User: The target is a zinc ribbon domain-containing protein from a Bacillota bacterium.

Target sequence: MADFFTRVRRNINKGISTVSEKSAVFLETAKIKGQIGKLEDQRNELLQALGHYVYQNFAAEALDEKFIAEKCDEITALEQAIAAKTEELEAITKAEKAEPEAEEQVAKCECGAEIQPEAKFCSNCGTQLRE

Starting minibinder sequence: ILKELIEFLIYLLKARKKLKKKMSILKKFRNKLIKAIKGTGNKKKIKDLKNQLKQAKSFYNQKKKQYNDVSKLIKITKKLIKIVKKIIKLNQ

Every structure here, and every gain, loss or tie, is a computed estimate rather than a measurement.

What happens with the binder mutant Leu5Met/Ala15Pro/Leu26Ala/Gln55Met?

Expert: It is predicted to destabilize the complex strongly, leaving no reliable pose. In the starting design, Leu5, Leu26 and Gln55 rest against target Phe5, Leu27 and Phe26, respectively. Proline at 15 could disrupt the first helix, and alanine at 26 removes hydrophobic bulk, but neither can be singled out. The starting design remains the incumbent.

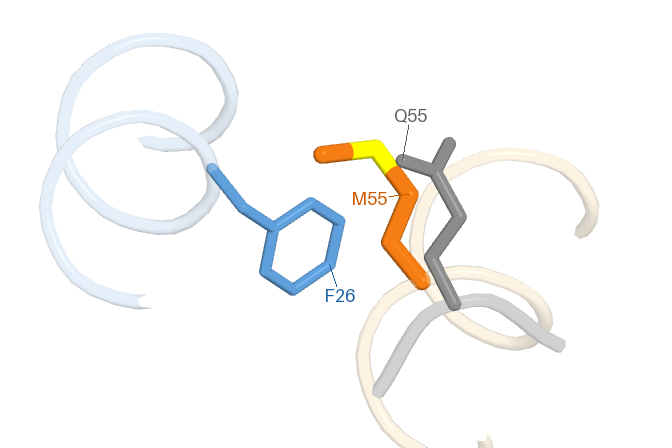
Gln55Met beside target Phe26, laid onto the earlier design's pose, with the old side chain gray, the new one orange and target residues blue. The close-ups each come from a single predicted structure, whose polar contacts are dashed; the text goes by what most predictions agree on, which may be fewer bonds.

User: What about Glu7Lys/Leu19Ile?

Expert: The predicted effect is about neutral, so neither swap is kept. Ile19 meets target Ile16 just as leucine does. Glu7 only grazes target Arg9, and lysine finds no lasting partner, which may be why the charge reversal is tolerated. Binder Glu4 also loses touch with target Met1.

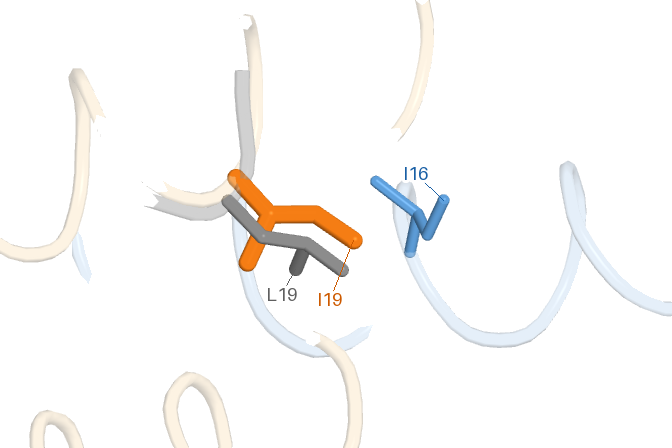
Leu19Ile next to target Ile16.

User: How does Glu7Asp/Tyr11Trp/Phe29Gln/Asn31Gln fare?

Expert: Its predicted effect is negative, and the incumbent stays. Trp11 still lies against target Arg9, Ile12 and Asn13, but lacks the tyrosine's hydrogen bonds to the Arg9 backbone and Asn13. Gln29 retains target Leu27 while giving up Phe26 and Ala30. Asp7 and Gln31 make no lasting contact, so the losses at 11 and 29 are the likelier causes.

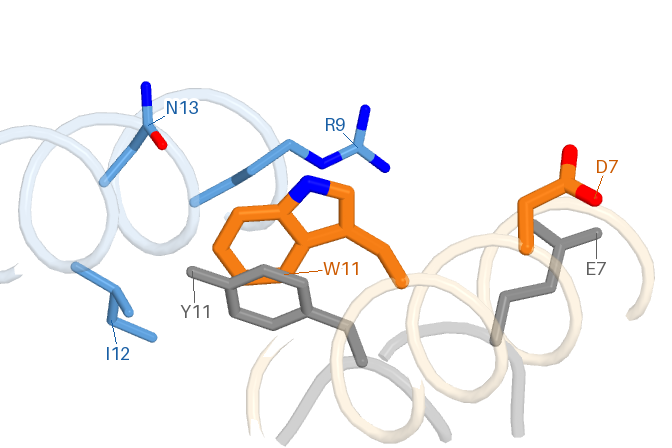
Tyr11Trp and Glu7Asp with target Arg9, Ile12 and Asn13.

User: And Tyr11Trp/Phe29Leu?

Expert: This pair is predicted to destabilize the complex severely, and no dependable binding mode emerges. Tryptophan lacks the hydroxyl of Tyr11, while leucine offers less surface than Phe29 to target Phe26, Leu27 and Ala30. The contacts do not explain why this fares worse than the previous mutant.

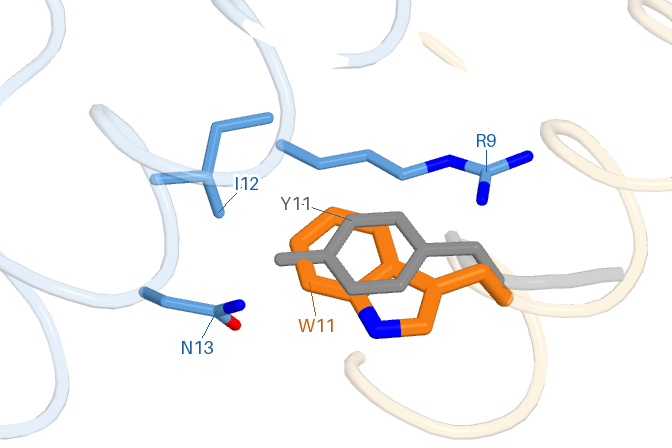
Tyr11Trp near target Arg9, Ile12 and Asn13, laid onto the earlier design's pose.

User: What does Leu26Tyr/Gln52His do?

Expert: The predicted effect is strongly negative, with the binder's placement left uncertain. In the incumbent, Leu26 touches target Leu27, and Gln52 lies over target Phe26 and Ala30. Putting rigid rings at both positions might crowd the place where the two binder helices meet the target.

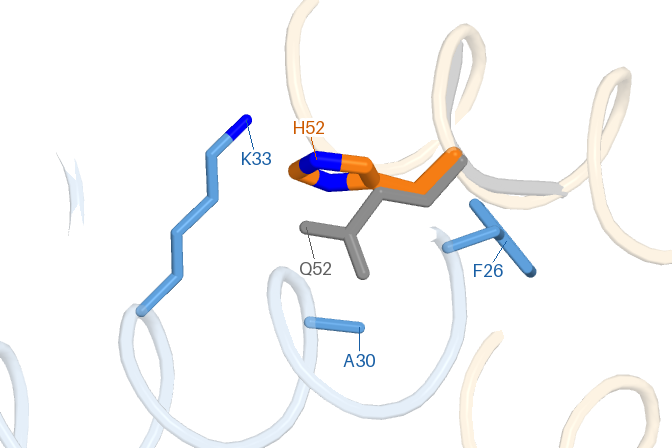
Gln52His with target Phe26, Ala30 and Lys33, laid onto the earlier design's pose.

User: Next is Asp48Glu/Ala56Ile.

Expert: These swaps are predicted to destabilize the complex greatly, and they yield no trustworthy pose. Asp48 forms a salt bridge with target Lys33; glutamate keeps the charge but changes the reach. Ala56 sits against target Phe26, where a branched isoleucine may fit poorly.

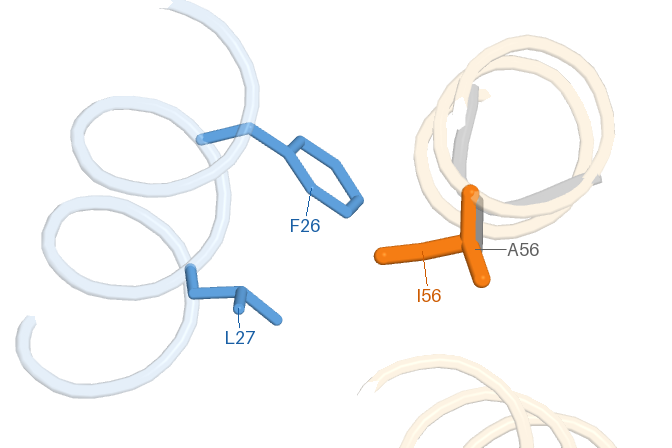
Ala56Ile near target Phe26 and Leu27, laid onto the earlier design's pose.

User: What is the prediction for Leu19Lys/Phe29Leu?

Expert: A large negative effect is predicted, without a settled pose. Lysine puts a charge where Leu19 makes a hydrophobic contact with target Ile16, and leucine again shrinks the side chain facing target Phe26, Leu27 and Ala30. Either could contribute.

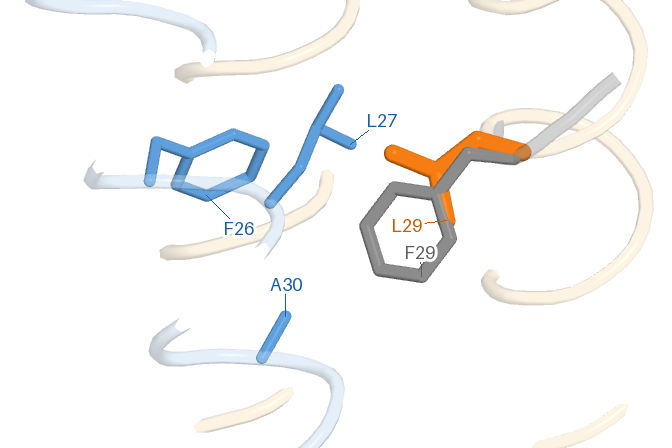
Phe29Leu with target Phe26, Leu27 and Ala30, laid onto the earlier design's pose.

User: How about Phe8Met/Leu26Ser?

Expert: The mutant is predicted to destabilize the complex sharply, and its docking is unresolved. The ring of binder Phe8 spans target Phe5, Val8 and Arg9, a surface that flexible methionine may cover less well. Serine, meanwhile, leaves a small polar group where Leu26 meets target Leu27.

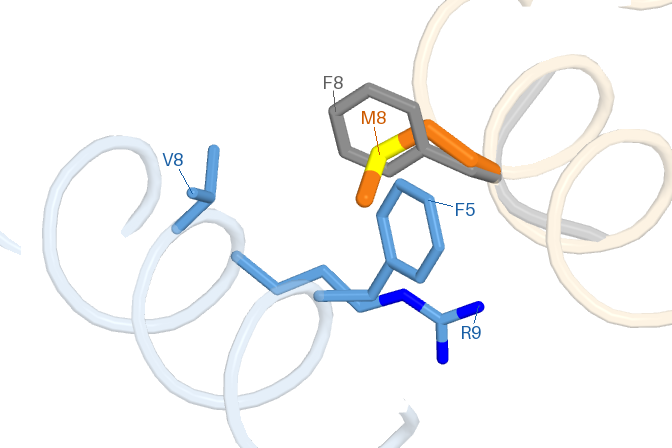
Phe8Met with target Phe5, Val8 and Arg9, laid onto the earlier design's pose.

User: And Leu5Lys/Ile25Val/Gln52Asn/Gln66Lys?

Expert: Here the predicted effect is very negative, with no credible pose. Lys5 brings charge to a hydrophobic contact with target Phe5. Lys66 replaces a glutamine that hydrogen-bonds to the target's Gly15 backbone and touches Ile16 and Val19. The other swaps shorten side chains near target Leu27 and Phe26, so the blame cannot be divided.

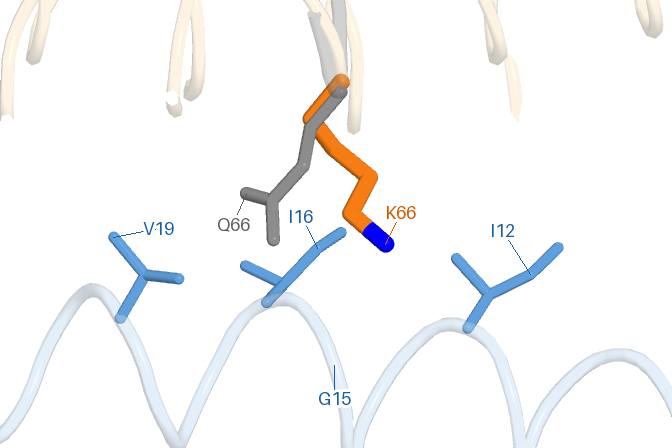
Gln66Lys with target Ile12, Gly15, Ile16 and Val19, laid onto the earlier design's pose.

User: What comes of Glu4Asp/Glu7Pro/Tyr11Lys/Ala56Arg?

Expert: It is predicted to destabilize the complex heavily, and no clear arrangement remains. Asp4 shortens a side chain that reaches target Met1, Ala2 and Phe5. Pro7 may distort the first helix, Lys11 trades the tyrosine ring for a positive charge beside target Arg9, and Arg56 puts a long, charged group by target Phe26.

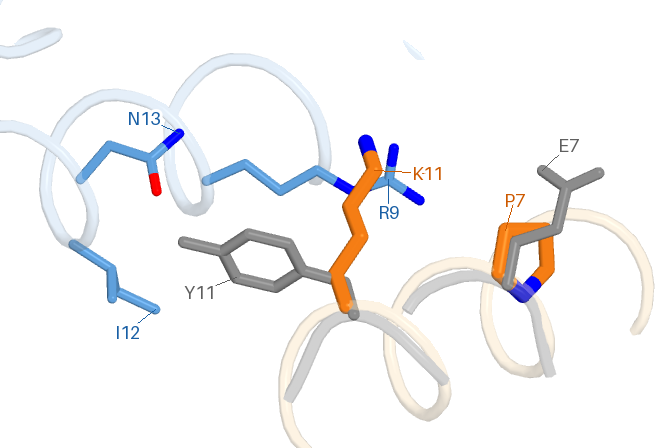
Tyr11Lys and Glu7Pro with target Arg9, Ile12 and Asn13, laid onto the earlier design's pose.

User: What about Glu7Asp/Phe29Leu?

Expert: The predicted effect is again strongly negative, and the pose is unreliable. Glu7 hardly reaches target Arg9, which casts suspicion on losing the Phe29 ring against target Phe26, Leu27 and Ala30. Aspartate is less favorable in helices than glutamate, though, so it may share the blame.

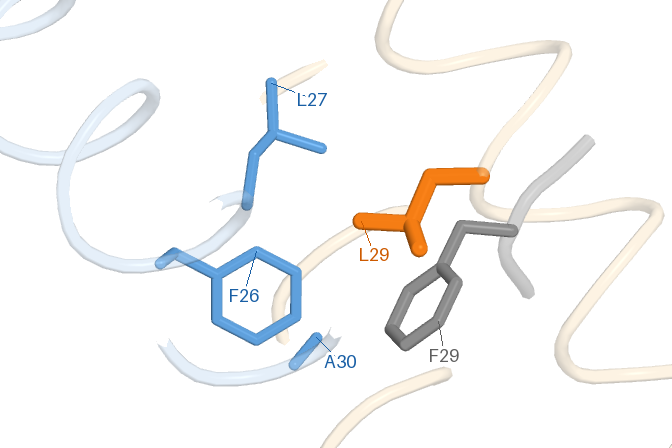
Phe29Leu facing target Phe26, Leu27 and Ala30.

User: How does Tyr11His/Phe59Trp do?

Expert: Both swaps together are predicted to destabilize the complex badly, leaving the binding mode undefined. Histidine may be too short to reproduce the hydrogen bonds from Tyr11 to target Arg9 and Asn13. Tryptophan may be too broad for the spot Phe59 occupies against target Lys22, Ser23 and Phe26.

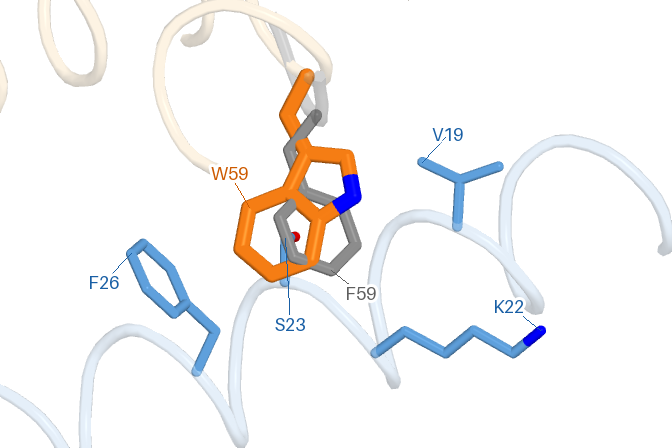
Phe59Trp with target Val19, Lys22, Ser23 and Phe26, laid onto the earlier design's pose.

User: And Ile1Glu/Tyr11His/Leu19Met/Asp48Gln?

Expert: The predicted effect is severely negative, with no convincing pose. Besides replacing Tyr11, this mutant removes the charge that pairs Asp48 with target Lys33, puts an acid by target Met1 and alters the contact with target Ile16. Every mutant so far lacking Tyr11 falls behind, though always with other swaps present.

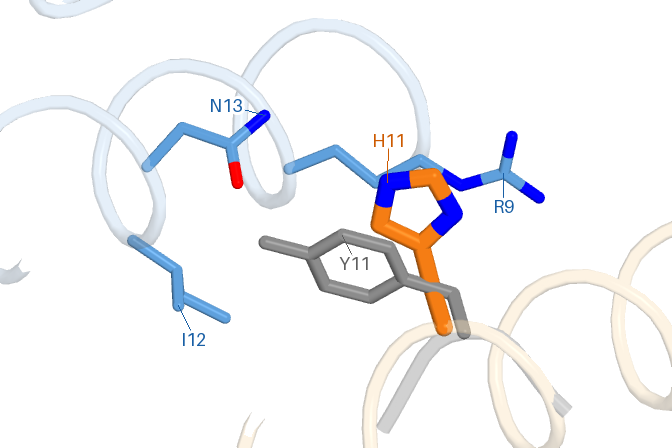
Tyr11His with target Arg9, Ile12 and Asn13, laid onto the earlier design's pose.

User: What happens with Ile25Phe/Leu73Tyr?

Expert: It is predicted to destabilize the complex substantially, and no pose can be trusted. Ile25 only brushes target Leu27, as Leu73 does target Ile12, so the old contacts explain little. The larger rings might clash with the target or disturb the binder's own fold.

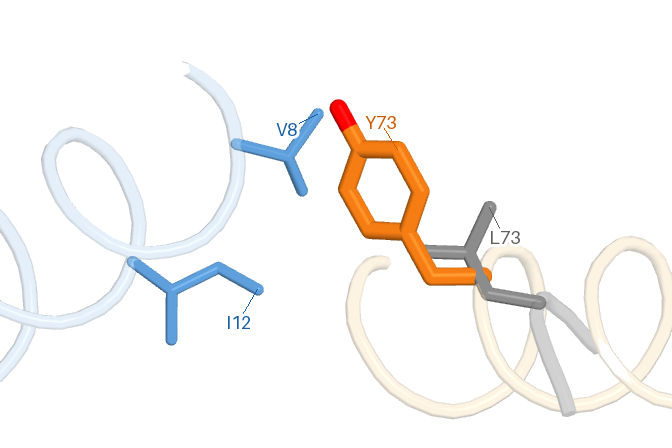
Leu73Tyr near target Val8 and Ile12.

User: What about Ile1Leu/Lys22His/Ile25Thr/Lys45Arg?

Expert: This mutant is predicted to stabilize the complex, and it becomes the incumbent. Arg45 keeps the lysine's salt bridge to target Asp41, adds one to Glu40, and lies against Gly37 while hydrogen-bonding to its backbone. Arginine's broad guanidinium group suits such a cluster of oxygen atoms. His22 hydrogen-bonds to target Ser20, which Lys22 only skims.

Leu1 preserves the contact with target Met1, although binder Glu4 loses its own, and Thr25 stays marginal at target Leu27. The new polar contacts plausibly explain the gain, but no swap is tested alone.

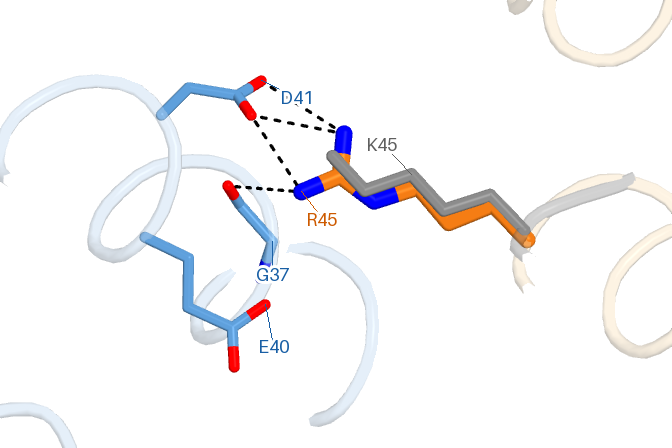
Lys45Arg with target Gly37, Glu40 and Asp41, with the old binder laid onto the new pose.

User: On that background, what does Phe8Leu/Ala15Leu/Phe29Tyr/Asp48Ser do?

Expert: Its predicted effect is strongly negative, so the incumbent stands. Leu8 keeps target Phe5 but no longer reaches Val8 or Arg9, and Ser48 gives up the salt bridge to target Lys33. Binder Tyr11 also slips from target Ile12, and Arg45 from target Glu40. Tyr29 preserves the phenylalanine's contacts and Leu15 settles against target Ile16, but that apparently cannot offset the losses.

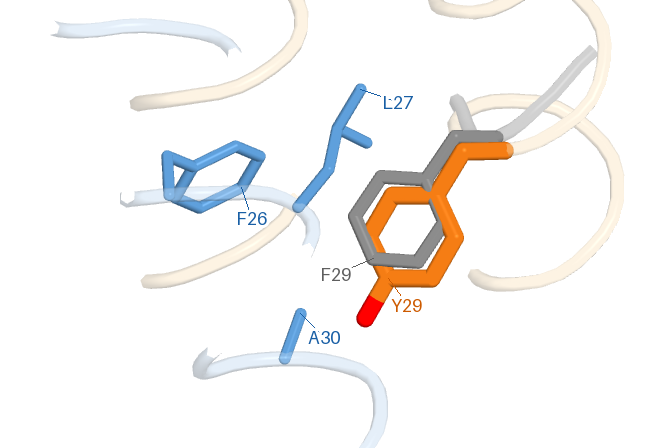
Phe29Tyr with target Phe26, Leu27 and Ala30.

User: And Leu5Phe/Phe8Leu/Ala56Phe/Gln66Leu?

Expert: These are predicted to destabilize the complex markedly. Binder Phe5 and Phe56 reach no new partners, still touching target Phe5 and Phe26, respectively. Leu8 again loses target Val8 and Arg9. Leu66 lies against target Gly15 and Ile16 but cannot make the glutamine's hydrogen bond to the Gly15 backbone, and binder Lys63 loses its bond to the Ile16 backbone. Extra hydrophobic bulk does not seem to make up for these losses.

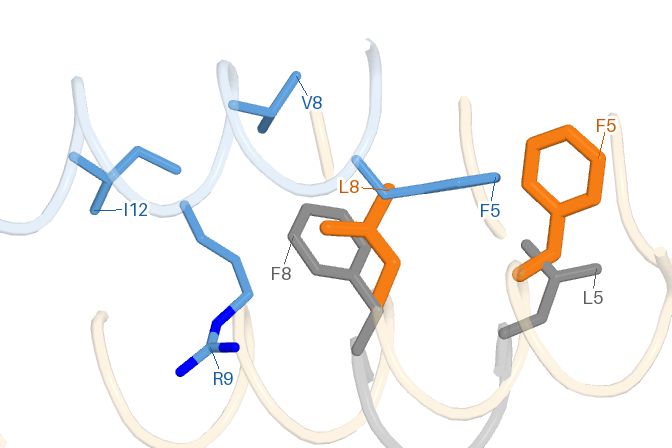
Phe8Leu and Leu5Phe with target Phe5, Val8, Arg9 and Ile12.

User: How does Phe29Leu/Lys63Phe fare?

Expert: The predicted effect is positive, and both swaps pass into a new incumbent. Phe63 gives up the lysine's hydrogen bonds to target Ser20 and the Ile16 backbone, but covers Val19, Ser20 and now Ser23. A flat ring may suit that stretch of small side chains. Leu29 keeps target Phe26 and Ala30 while releasing Leu27.

Nearby, binder Thr25 closes on target Leu27, Leu26 on target Phe26 and Asp48 on target Lys33, though His22 loses its hydrogen bond. Phe29Leu also appears in mutants that fare very poorly, so its effect may depend on the other swaps present, and neither edit can take the credit alone.

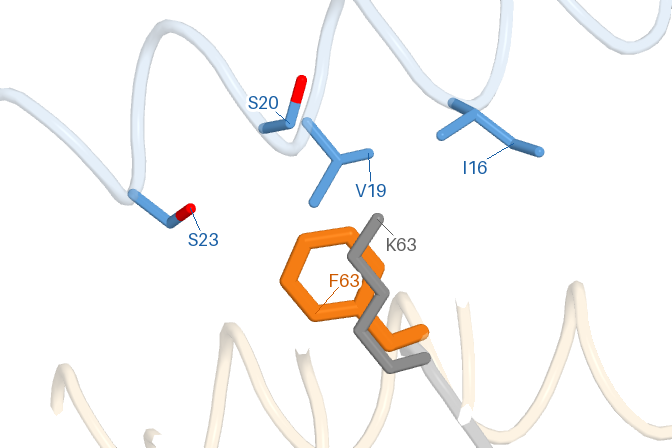
Lys63Phe with target Ile16, Val19, Ser20 and Ser23.

User: What about Leu12Gln/Arg45Lys/Phe59Tyr/Phe63Gln?

Expert: That mutant is predicted to destabilize the complex strongly and is not kept. Gln63 touches target Val19 and hydrogen-bonds to Ser23, but no longer covers Ser20. Lys45 retains the salt bridge to target Asp41 while losing Gly37. Tyr59 keeps the phenylalanine's partners, Gln12 drops a faint contact with target Ile12, and binder Gln52 leaves target Phe26 and Ala30. The result fits a preference for Arg45 and Phe63 without isolating either.

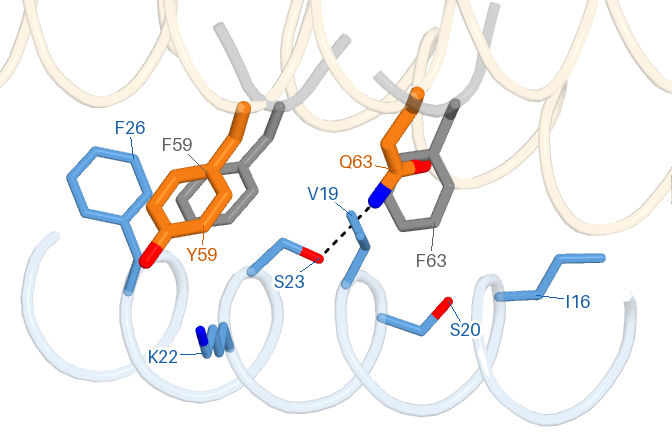
Phe59Tyr and Phe63Gln with target Ile16, Val19, Ser20, Lys22, Ser23 and Phe26.

User: Which design is best overall?

Expert: It is the one carrying Ile1Leu/Lys22His/Ile25Thr/Phe29Leu/Lys45Arg/Lys63Phe. Its predicted effect relative to the start is strongly positive, and its interface is modelled with confidence.

Final sequence: LLKELIEFLIYLLKARKKLKKHMSTLKKLRNKLIKAIKGTGNKKRIKDLKNQLKQAKSFYNQFKKQYNDVSKLIKITKKLIKIVKKIIKLNQ

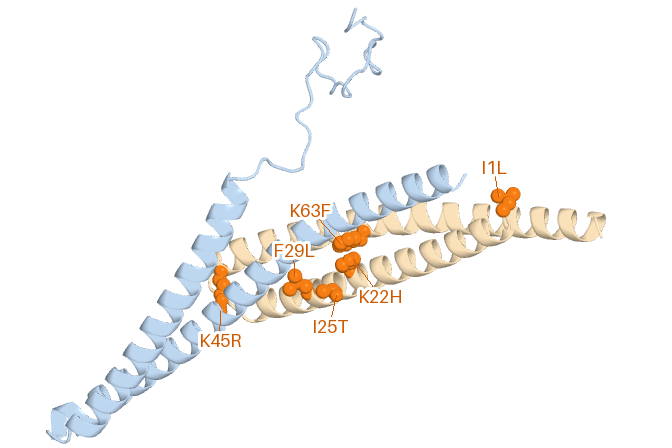
The whole final complex, with the target pale blue, the binder pale orange and the side chains that differ from the start as orange spheres.

User: What does this target want from a binder?

Expert: The predictions favor two helices covering a long, largely hydrophobic helical surface, supported by well-placed polar groups. On the binder's first helix, they favor Leu5 and aromatic Phe8 against target Phe5, with Phe8 also reaching Val8 and Arg9. Tyr11 supplies both a ring and hydrogen bonds at target Arg9 and Asn13, and position 19 suits leucine or isoleucine against target Ile16.

Target Phe26 is the hub, surrounded by binder Leu26, Leu29, Gln52, Gln55, a small Ala56 and Phe59. Along the second helix, the predictions also favor a phenylalanine at 63 over target Val19, Ser20 and Ser23, and a hydrogen-bonding glutamine at 66 for the target's Gly15 backbone. At the other end, they favor complementary charges: Asp48 for target Lys33, and Arg45 for target Asp41 and the Gly37 backbone.

They disfavor prolines in the first helix, charges at hydrophobic positions 5 and 19, replacing Phe8 or Tyr11, enlarging Ala56 and removing the acid at 48. Because every mutant combines swaps, these preferences are inferences from groups of changes.